# Variants of a minibinder against an archaeal putative zinc protease domain

The surface covered by the binder consisted of a pair of exposed β-strands, the loop joining them, and a neighbouring helix with nearby loops. It mixed hydrophobic side chains with several arginines and lysines, and belonged to a putative ATP-dependent zinc protease domain-containing protein from Archaea.

Target sequence: MENKIVLGLIEKIRLNEEEVMAKIDSGASRSSIHIKLASKLKLGPVIKSVRIKSSHGVQLRPVVKANVLIAGKKVEGSFTITNRENLKYPVLIGQEILKQGFLIDPLKNEISDN

Starting binder, 74 residues: ETEEEIPLTDLEILFKIDPFFIIEYVEVDGNTGEQYYWYVVFLKEGKGERVIAWSNDFDEAVEILKEEVKEYNQ

Predicted complex (target, then binder):
């Protein structure tokens, strides 16, 4: 409880038995997952949809719960399902999950490569 | 940014062959007002619904659903 787990801006995560790279985004309230990955992993049941209104427009998305392993810690979160085909990472980890004991250090995964 | 929660049962089913059904999801571009549709194929199983596929073309989504029905009945 006292110790929080430090994440970088990009992390390898595990959803079921699949390892994928995820963007860590403290500016997002909910996590999201690419629809083809959600289907491949048979995530469900869909518990609801959400209509998201933003500067980019209006989007309606289904929502599932899933367990995810991040940096050695297994947590449950809710994920909107959406088309992330044109995005670099199939998963985005948002505040709902980050509040479950995580801190963000932008330097974590960039120490020796630049 | 705001969110509104919508039960799946409030959304219109456009096509079904049990246990599969299609719901239309809409995106509205904030700059142009253009509407983009994606047709999500669901499978109703056990205690809920699972997403299995999608397409931007309704006829393609229907064909995907029909193929899933054939596989399900095998």
């Amino acid at each position: 409880m006292e110790n929080k787990i430090v994440l970088g801006l990009i992390e390898k995560i595990r959803l079921n038995e699949e390892e994928v790279m995820a963007k860590i985004d403290s500016g997002a309230s909910r996590s999201s997952i690419h629809i083809k990955l959600a289907s491949k992993l048979k995530l469900g049941p869909v518990i609801k949809s959400v209509r998201i209104k933003s500067s980019h427009g209006v989007q309606l998305r289904p929502v599932v719960k899933a367990n995810v392993l991040i940096a050695g810690k297994k947590v449950e979160g809710s994920f909107t399902i959406t088309n992330r085909e044109n995005l670099k990472y199939p998963v985005l980890i948002g505040q709902e999950i980050l509040k479950q004991g995580f801190l963000i250090d932008p330097l974590k995964n960039e120490i020796s490569d630049n | 940014e705001t969110e509104e929660e919508i039960p799946l049962t409030d959304l219109e089913i456009l096509f079904k062959i049990d246990p599969f059904f299609i719901i239309e999801y809409v995106e509205v571009d904030g700059n142009t007002g253009e509407q983009y549709y994606w047709y999500v194929v669901f499978l109703k199983e056990g205690k809920g619904e699972r997403v299995i596929a999608w397409s931007n073309d309704f006829d393609e989504a229907v064909e995907i659903l029909k193929e899933e029905v054939k596989e399900y009945n095998q």

All structures and binding outcomes here were computed, and none was measured experimentally.

In the starting model, the binder's first strand paired with target Ser49, Arg51 and Lys53, and its third strand with target Val58 and Leu60. Its fourth and fifth strands covered target Ile35 and Val46. Each variant was made from the best design so far, called the baseline, and compared with it. All changes were in the binder.

## 1. Y25R

Y25R made predicted binding much weaker. On the binder's third strand, Tyr25 had hydrogen-bonded to target Ser49 and rested against Leu60, Arg61 and Pro62. The variant could not be placed reliably, perhaps because it traded a well-packed ring for a positive charge beside target Arg61.

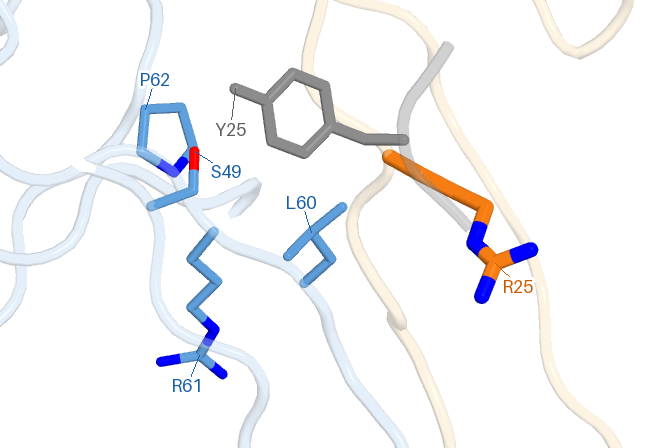
Y25R overlaid on the baseline pose near target Ser49, Leu60, Arg61 and Pro62, with the old side chain gray, the new one orange and target residues blue. The close-ups each come from a single predicted structure, whose polar contacts are dashed; the text follows the consensus of the predictions, so the two can differ.

## 2. G30P

The G30P variant was predicted to bind more tightly and became the baseline. The binder's loop lost its backbone hydrogen bond to target His56, and binder Val28 let go of target Val58. In exchange, binder Val26 settled against target Leu60, while binder Glu27 met target Arg61 and hydrogen-bonded to Gln59. Proline made no consistent contact itself, so it may have helped by reshaping the loop and adjoining strand.

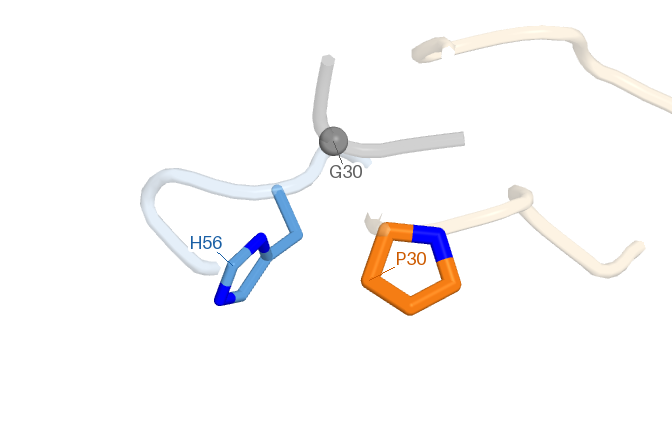
G30P near target His56, with the old binder overlaid on the new pose.

## 3. E49D

With E49D, the modelled interaction got weaker. This fifth-strand position kept its backbone hydrogen bond to target Val46 but no longer packed against it, and binder Val51 lost touch with target Ile81. These small differences did not establish a cause.

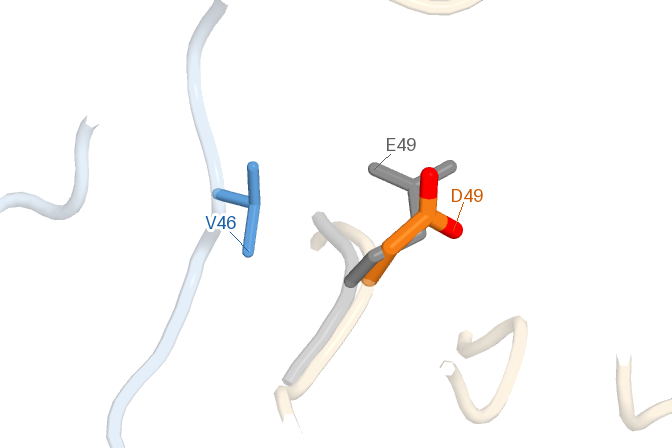
E49D beside target Val46.

## 4. E4R+E27H

E4R+E27H was predicted to be very damaging. Binder Arg4 kept the backbone pairing with target Arg51 but replaced a salt bridge with two neighbouring positive charges. Binder His27 only grazed target Gln59, whereas glutamate had hydrogen-bonded to Gln59 and Thr82 and formed a salt bridge with Arg61. Losing either acid could have been responsible.

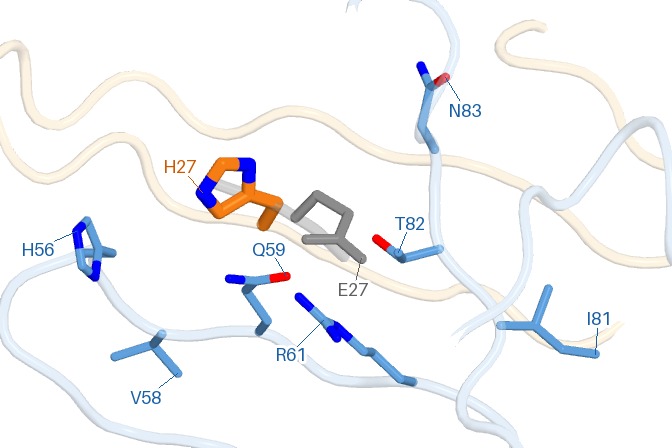
E27H among target His56, Val58, Gln59, Arg61, Ile81, Thr82 and Asn83.

## 5. E1K+I52R

Predicted binding was weaker for E1K+I52R. At the binder's N-terminus, lysine preserved the contacts with target Ile52 and Ser54. On the fifth strand, binder Arg52 lay against target Lys42, as isoleucine had, and binder Val51 lost its contact with target Ile81. Repulsion from target Lys42 was a plausible cause, though the two changes were not separated.

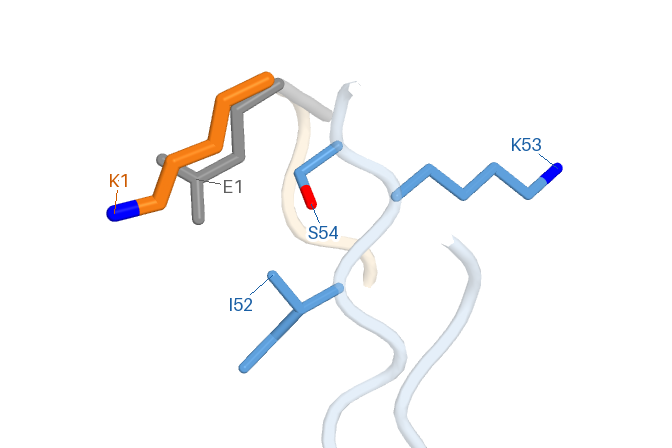
E1K beside target Ile52, Lys53 and Ser54.

## 6. E4P+A53D

The E4P+A53D variant was predicted to bind much more weakly. Proline removed the salt bridge to target Arg51, and binder Thr2 lost its backbone bond to target Lys53, consistent with proline distorting the first strand. Binder position 53 had only marginal contact before and after. New packing of binder Val40 and Val51 against target Ile35 did not offset the pair's cost.

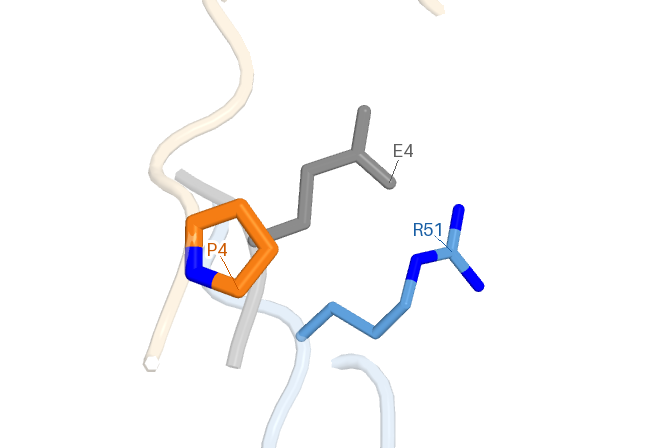
E4P beside target Arg51.

## 7. W54Y

W54Y was predicted to be tolerated, with no clear gain, and was not kept. Like tryptophan, tyrosine at this fifth-strand position leaned on Ile35 in the target helix, and it also reached Lys36. A smaller aromatic ring apparently sufficed.

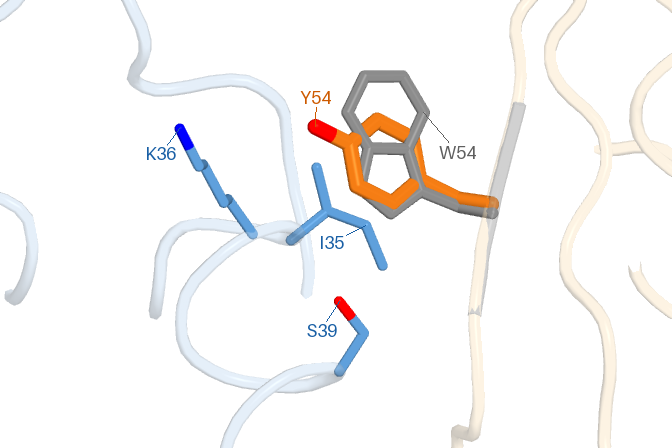
W54Y near target Ile35, Lys36 and Ser39.

## 8. I52N

I52N greatly weakened the modelled interaction. Binder Ile52 had rested against target Lys42, and the variant had no dependable pose. Isoleucine favors β-strands and can pack along lysine's hydrocarbon stem, two roles that a short, polar asparagine probably filled poorly.

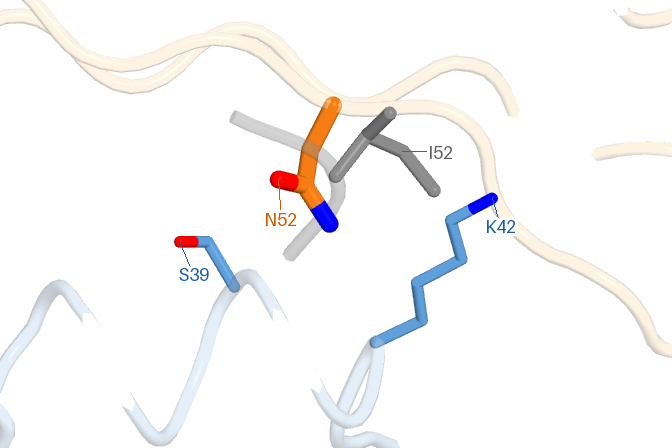
I52N overlaid on the baseline pose near target Ser39 and Lys42.

## 9. E27T

Predicted binding fell sharply with E27T, and the binder's placement became uncertain. Threonine was presumably too short to reproduce glutamate's hydrogen bonds to target Gln59 and Thr82, and it offered no charge to Arg61. This single change showed that binder Glu27 mattered in its own right.

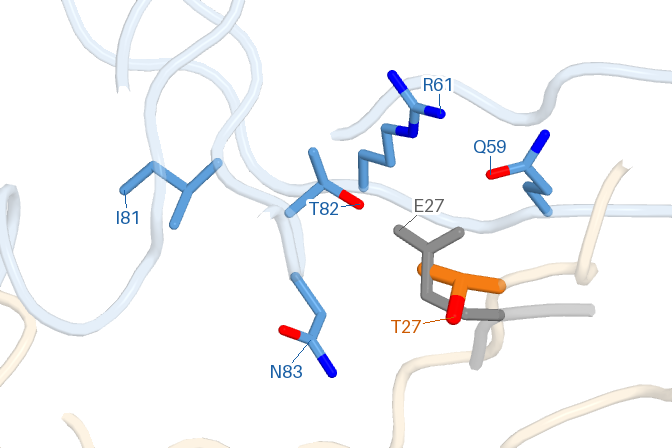
E27T among target Gln59, Arg61, Ile81, Thr82 and Asn83.

## 10. L8V+L11S

L8V+L11S was predicted to be severely damaging. In the loop after the binder's first strand, Leu8 had covered target Val46, and binder Leu11 had covered target Leu60. No convincing arrangement emerged for the variant. Shortening both side chains probably removed hydrophobic packing, but their separate effects were unknown.

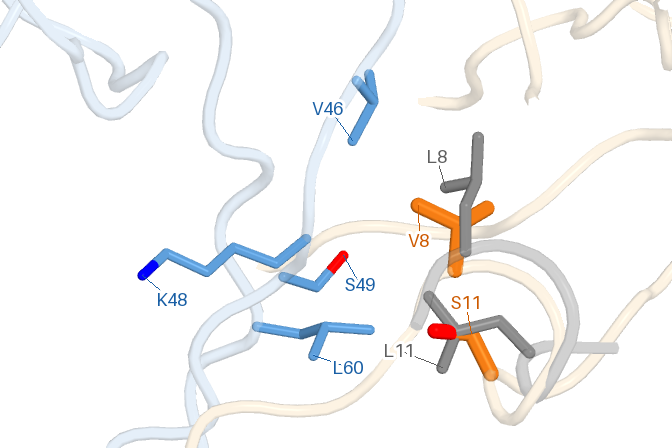
L8V+L11S near target Val46, Lys48, Ser49 and Leu60.

## 11. Y25W

With Y25W, the design was predicted to bind far more weakly and could not be positioned with confidence. An aromatic ring alone was therefore not enough. Together with Y25R, this suggested that the site between target Ser49 and Pro62 suited tyrosine's particular size and hydroxyl group.

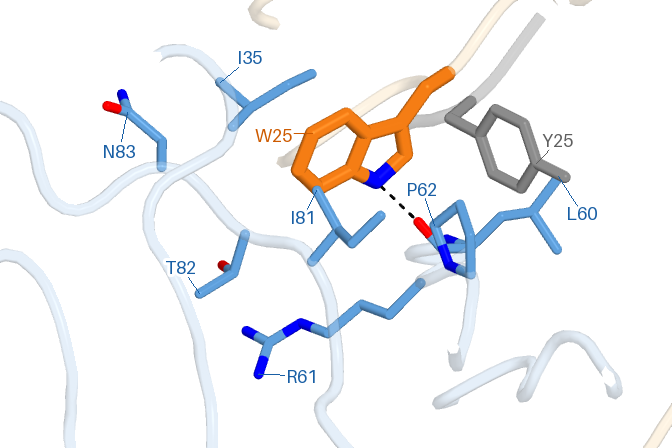
Y25W among target Ile35, Leu60, Arg61, Pro62, Ile81, Thr82 and Asn83.

## 12. P30T

The modelled interaction got much weaker with P30T. Threonine hydrogen-bonded to the backbone of target Ser55 and His56, and binder Val28 paired with target Val58 again. However, binder Glu27 lost its salt bridge to target Arg61, and binder Val26 its packing against target Leu60. As with glycine, attaching this loop to the target seemed to cost more valuable contacts along the third strand.

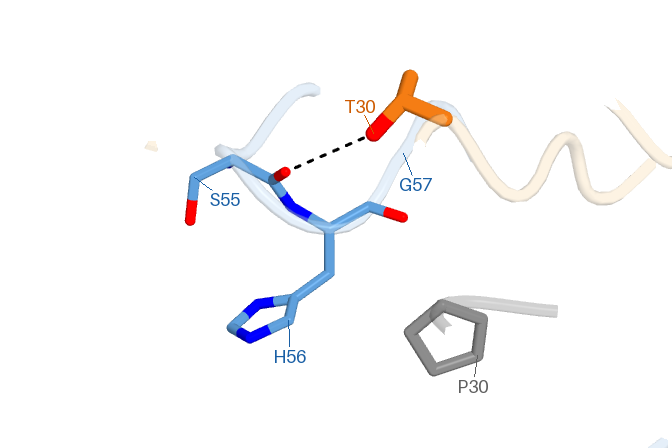
P30T near target Ser55, His56 and Gly57, with the old binder overlaid on the new pose.

## 13. E45R+E49G

E45R+E49G was predicted to be advantageous, and both changes entered the baseline. On the binder's fourth strand, Arg45 reached target Pro45, where glutamate had made no lasting contact. Binder Gly49 kept the backbone bond to target Val46. Binder Leu8 gained packing and a backbone bond with target Ile47, although binder Val51 lost its backbone bond to target Leu43. The benefit may have come from this wider adjustment and could not be assigned to either change alone.

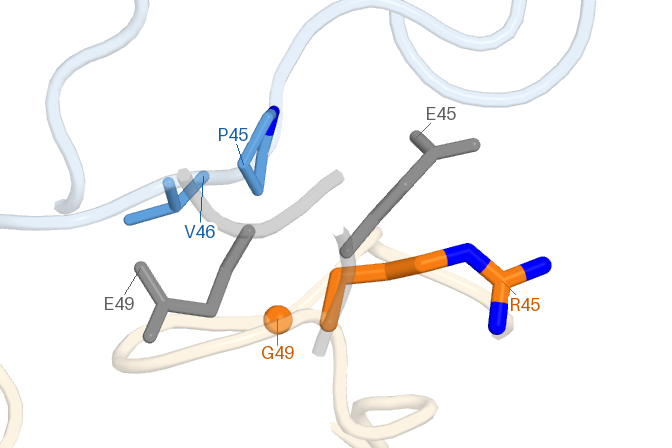
E45R+E49G beside target Pro45 and Val46.

## 14. E1D

Predicted binding was stronger with E1D, which was carried forward. The shorter acid still touched target Ser54 but no longer target Ile52. Farther away, binder Glu27 and Trp38 gained contacts with target Asn83, while binder Arg45 left target Pro45. The local contacts did not explain the improvement.

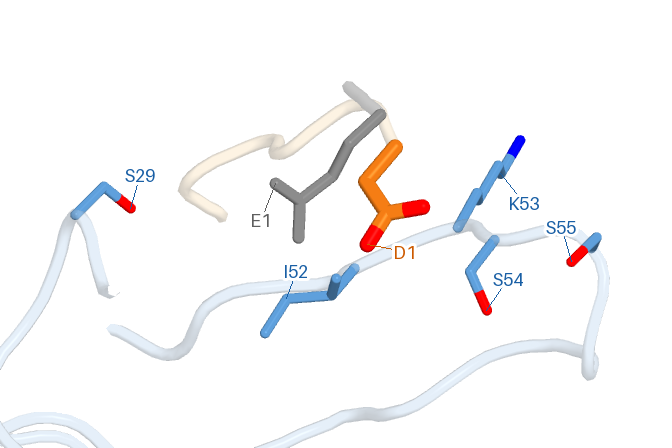
E1D near target Ser29, Ile52, Lys53, Ser54 and Ser55.

## 15. L8Y

The L8Y variant was predicted to bind much more weakly. Tyrosine retained the backbone bond and packing with target Ile47 but lost Val46, and binder Glu27 and Asn56 lost their hydrogen bonds to target Asn83. The bulkier ring may have fitted this hydrophobic patch poorly and shifted the binder.

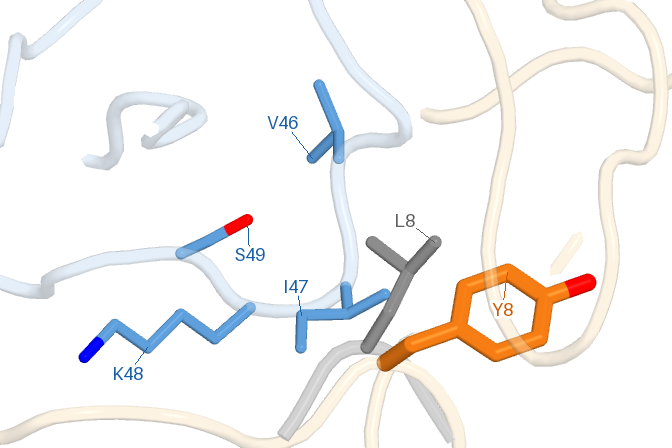
L8Y beside target Val46, Ile47, Lys48 and Ser49.

## 16. W38S

W38S left predicted binding about the same, so the baseline kept tryptophan. From the fourth strand, that ring had touched target Ile35, Pro62, Thr82 and Asn83, whereas serine only hydrogen-bonded to Asn83. This bond may have compensated, along with new contacts from binder Val28 to target Gln59 and binder Trp54 to target Asn83.

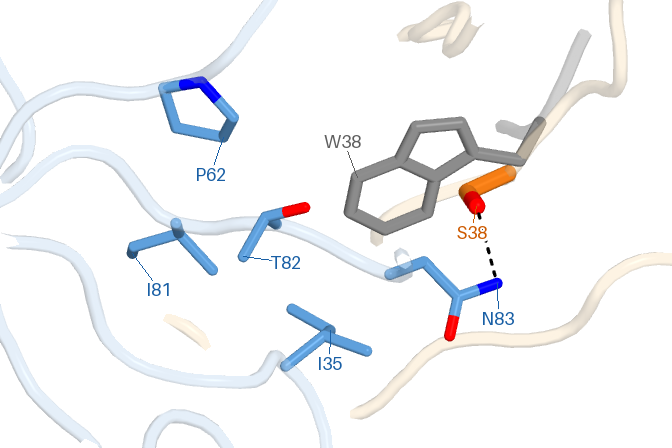
W38S among target Ile35, Pro62, Ile81, Thr82 and Asn83.

## 17. E5D

The modelled interaction was essentially unchanged by E5D, which was not adopted. Aspartate on the first strand kept both salt bridges, to target Arg30 and Lys48, despite less packing against Arg30. Retaining the charge appeared to make the shorter reach acceptable.

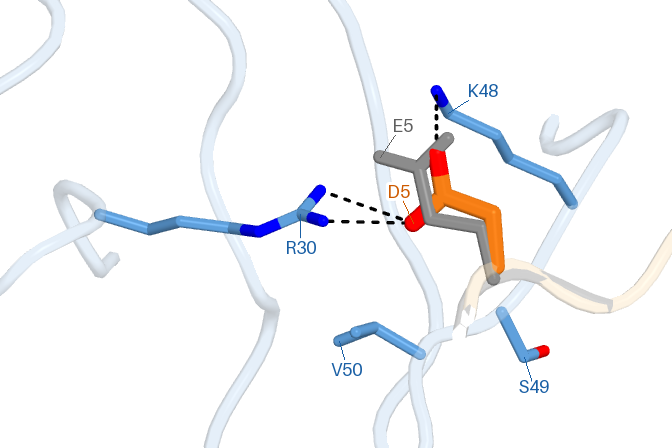
E5D near target Arg30, Lys48, Ser49 and Val50.

## 18. L8E

L8E was predicted to be highly damaging, leaving no trustworthy pose. It put a charge where leucine had met target Val46 and Ile47. Burying a carboxylate against these nonpolar side chains would probably cost hydration without supplying a partner.

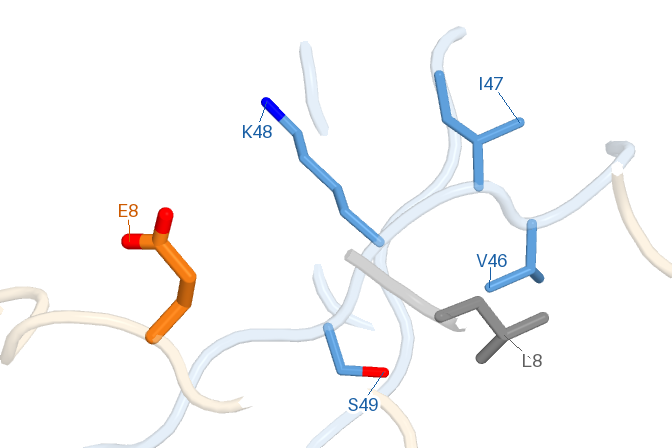
L8E overlaid on the baseline pose near target Val46, Ile47, Lys48 and Ser49.

## The final design

The best design of the series carried E1D+G30P+E45R+E49G and was predicted to bind much more tightly than the start, with a confidently modelled interface.

Final sequence: DTEEEIPLTDLEILFKIDPFFIIEYVEVDPNTGEQYYWYVVFLKRGKGGRVIAWSNDFDEAVEILKEEVKEYNQ

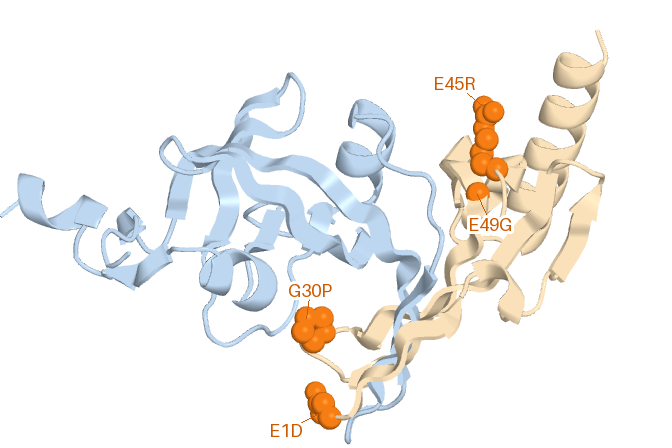
The whole final complex, with the target pale blue, the binder pale orange and side chains that differ from the start as orange spheres.

## What this target wants from a binder

The predictions favored backbone pairing along the target's exposed strands, supported by acids facing its basic residues. Binder Glu3, Glu4 and Glu5 served target Arg30, Lys48 and Arg51, with aspartate equally acceptable at position 5. Binder Glu27, facing target Arg61, had the clearest individual support among these acids.

They also favored closely fitted packing: binder Leu8 on target Val46 and Ile47, binder Tyr25 between target Ser49 and Pro62, and isoleucine at binder position 52. Proline was preferred at binder position 30, even though the alternatives hydrogen-bonded to the target. Binder Asp1 and the Arg45 and Gly49 pair helped for less certain reasons, while position 38 accepted serine and position 54 tyrosine.

The predictions argued against placing positive charges beside the target's arginines and lysines, putting charge or extra bulk at binder positions 8 and 25, and, on the evidence of one paired change, introducing proline into the middle of the first strand.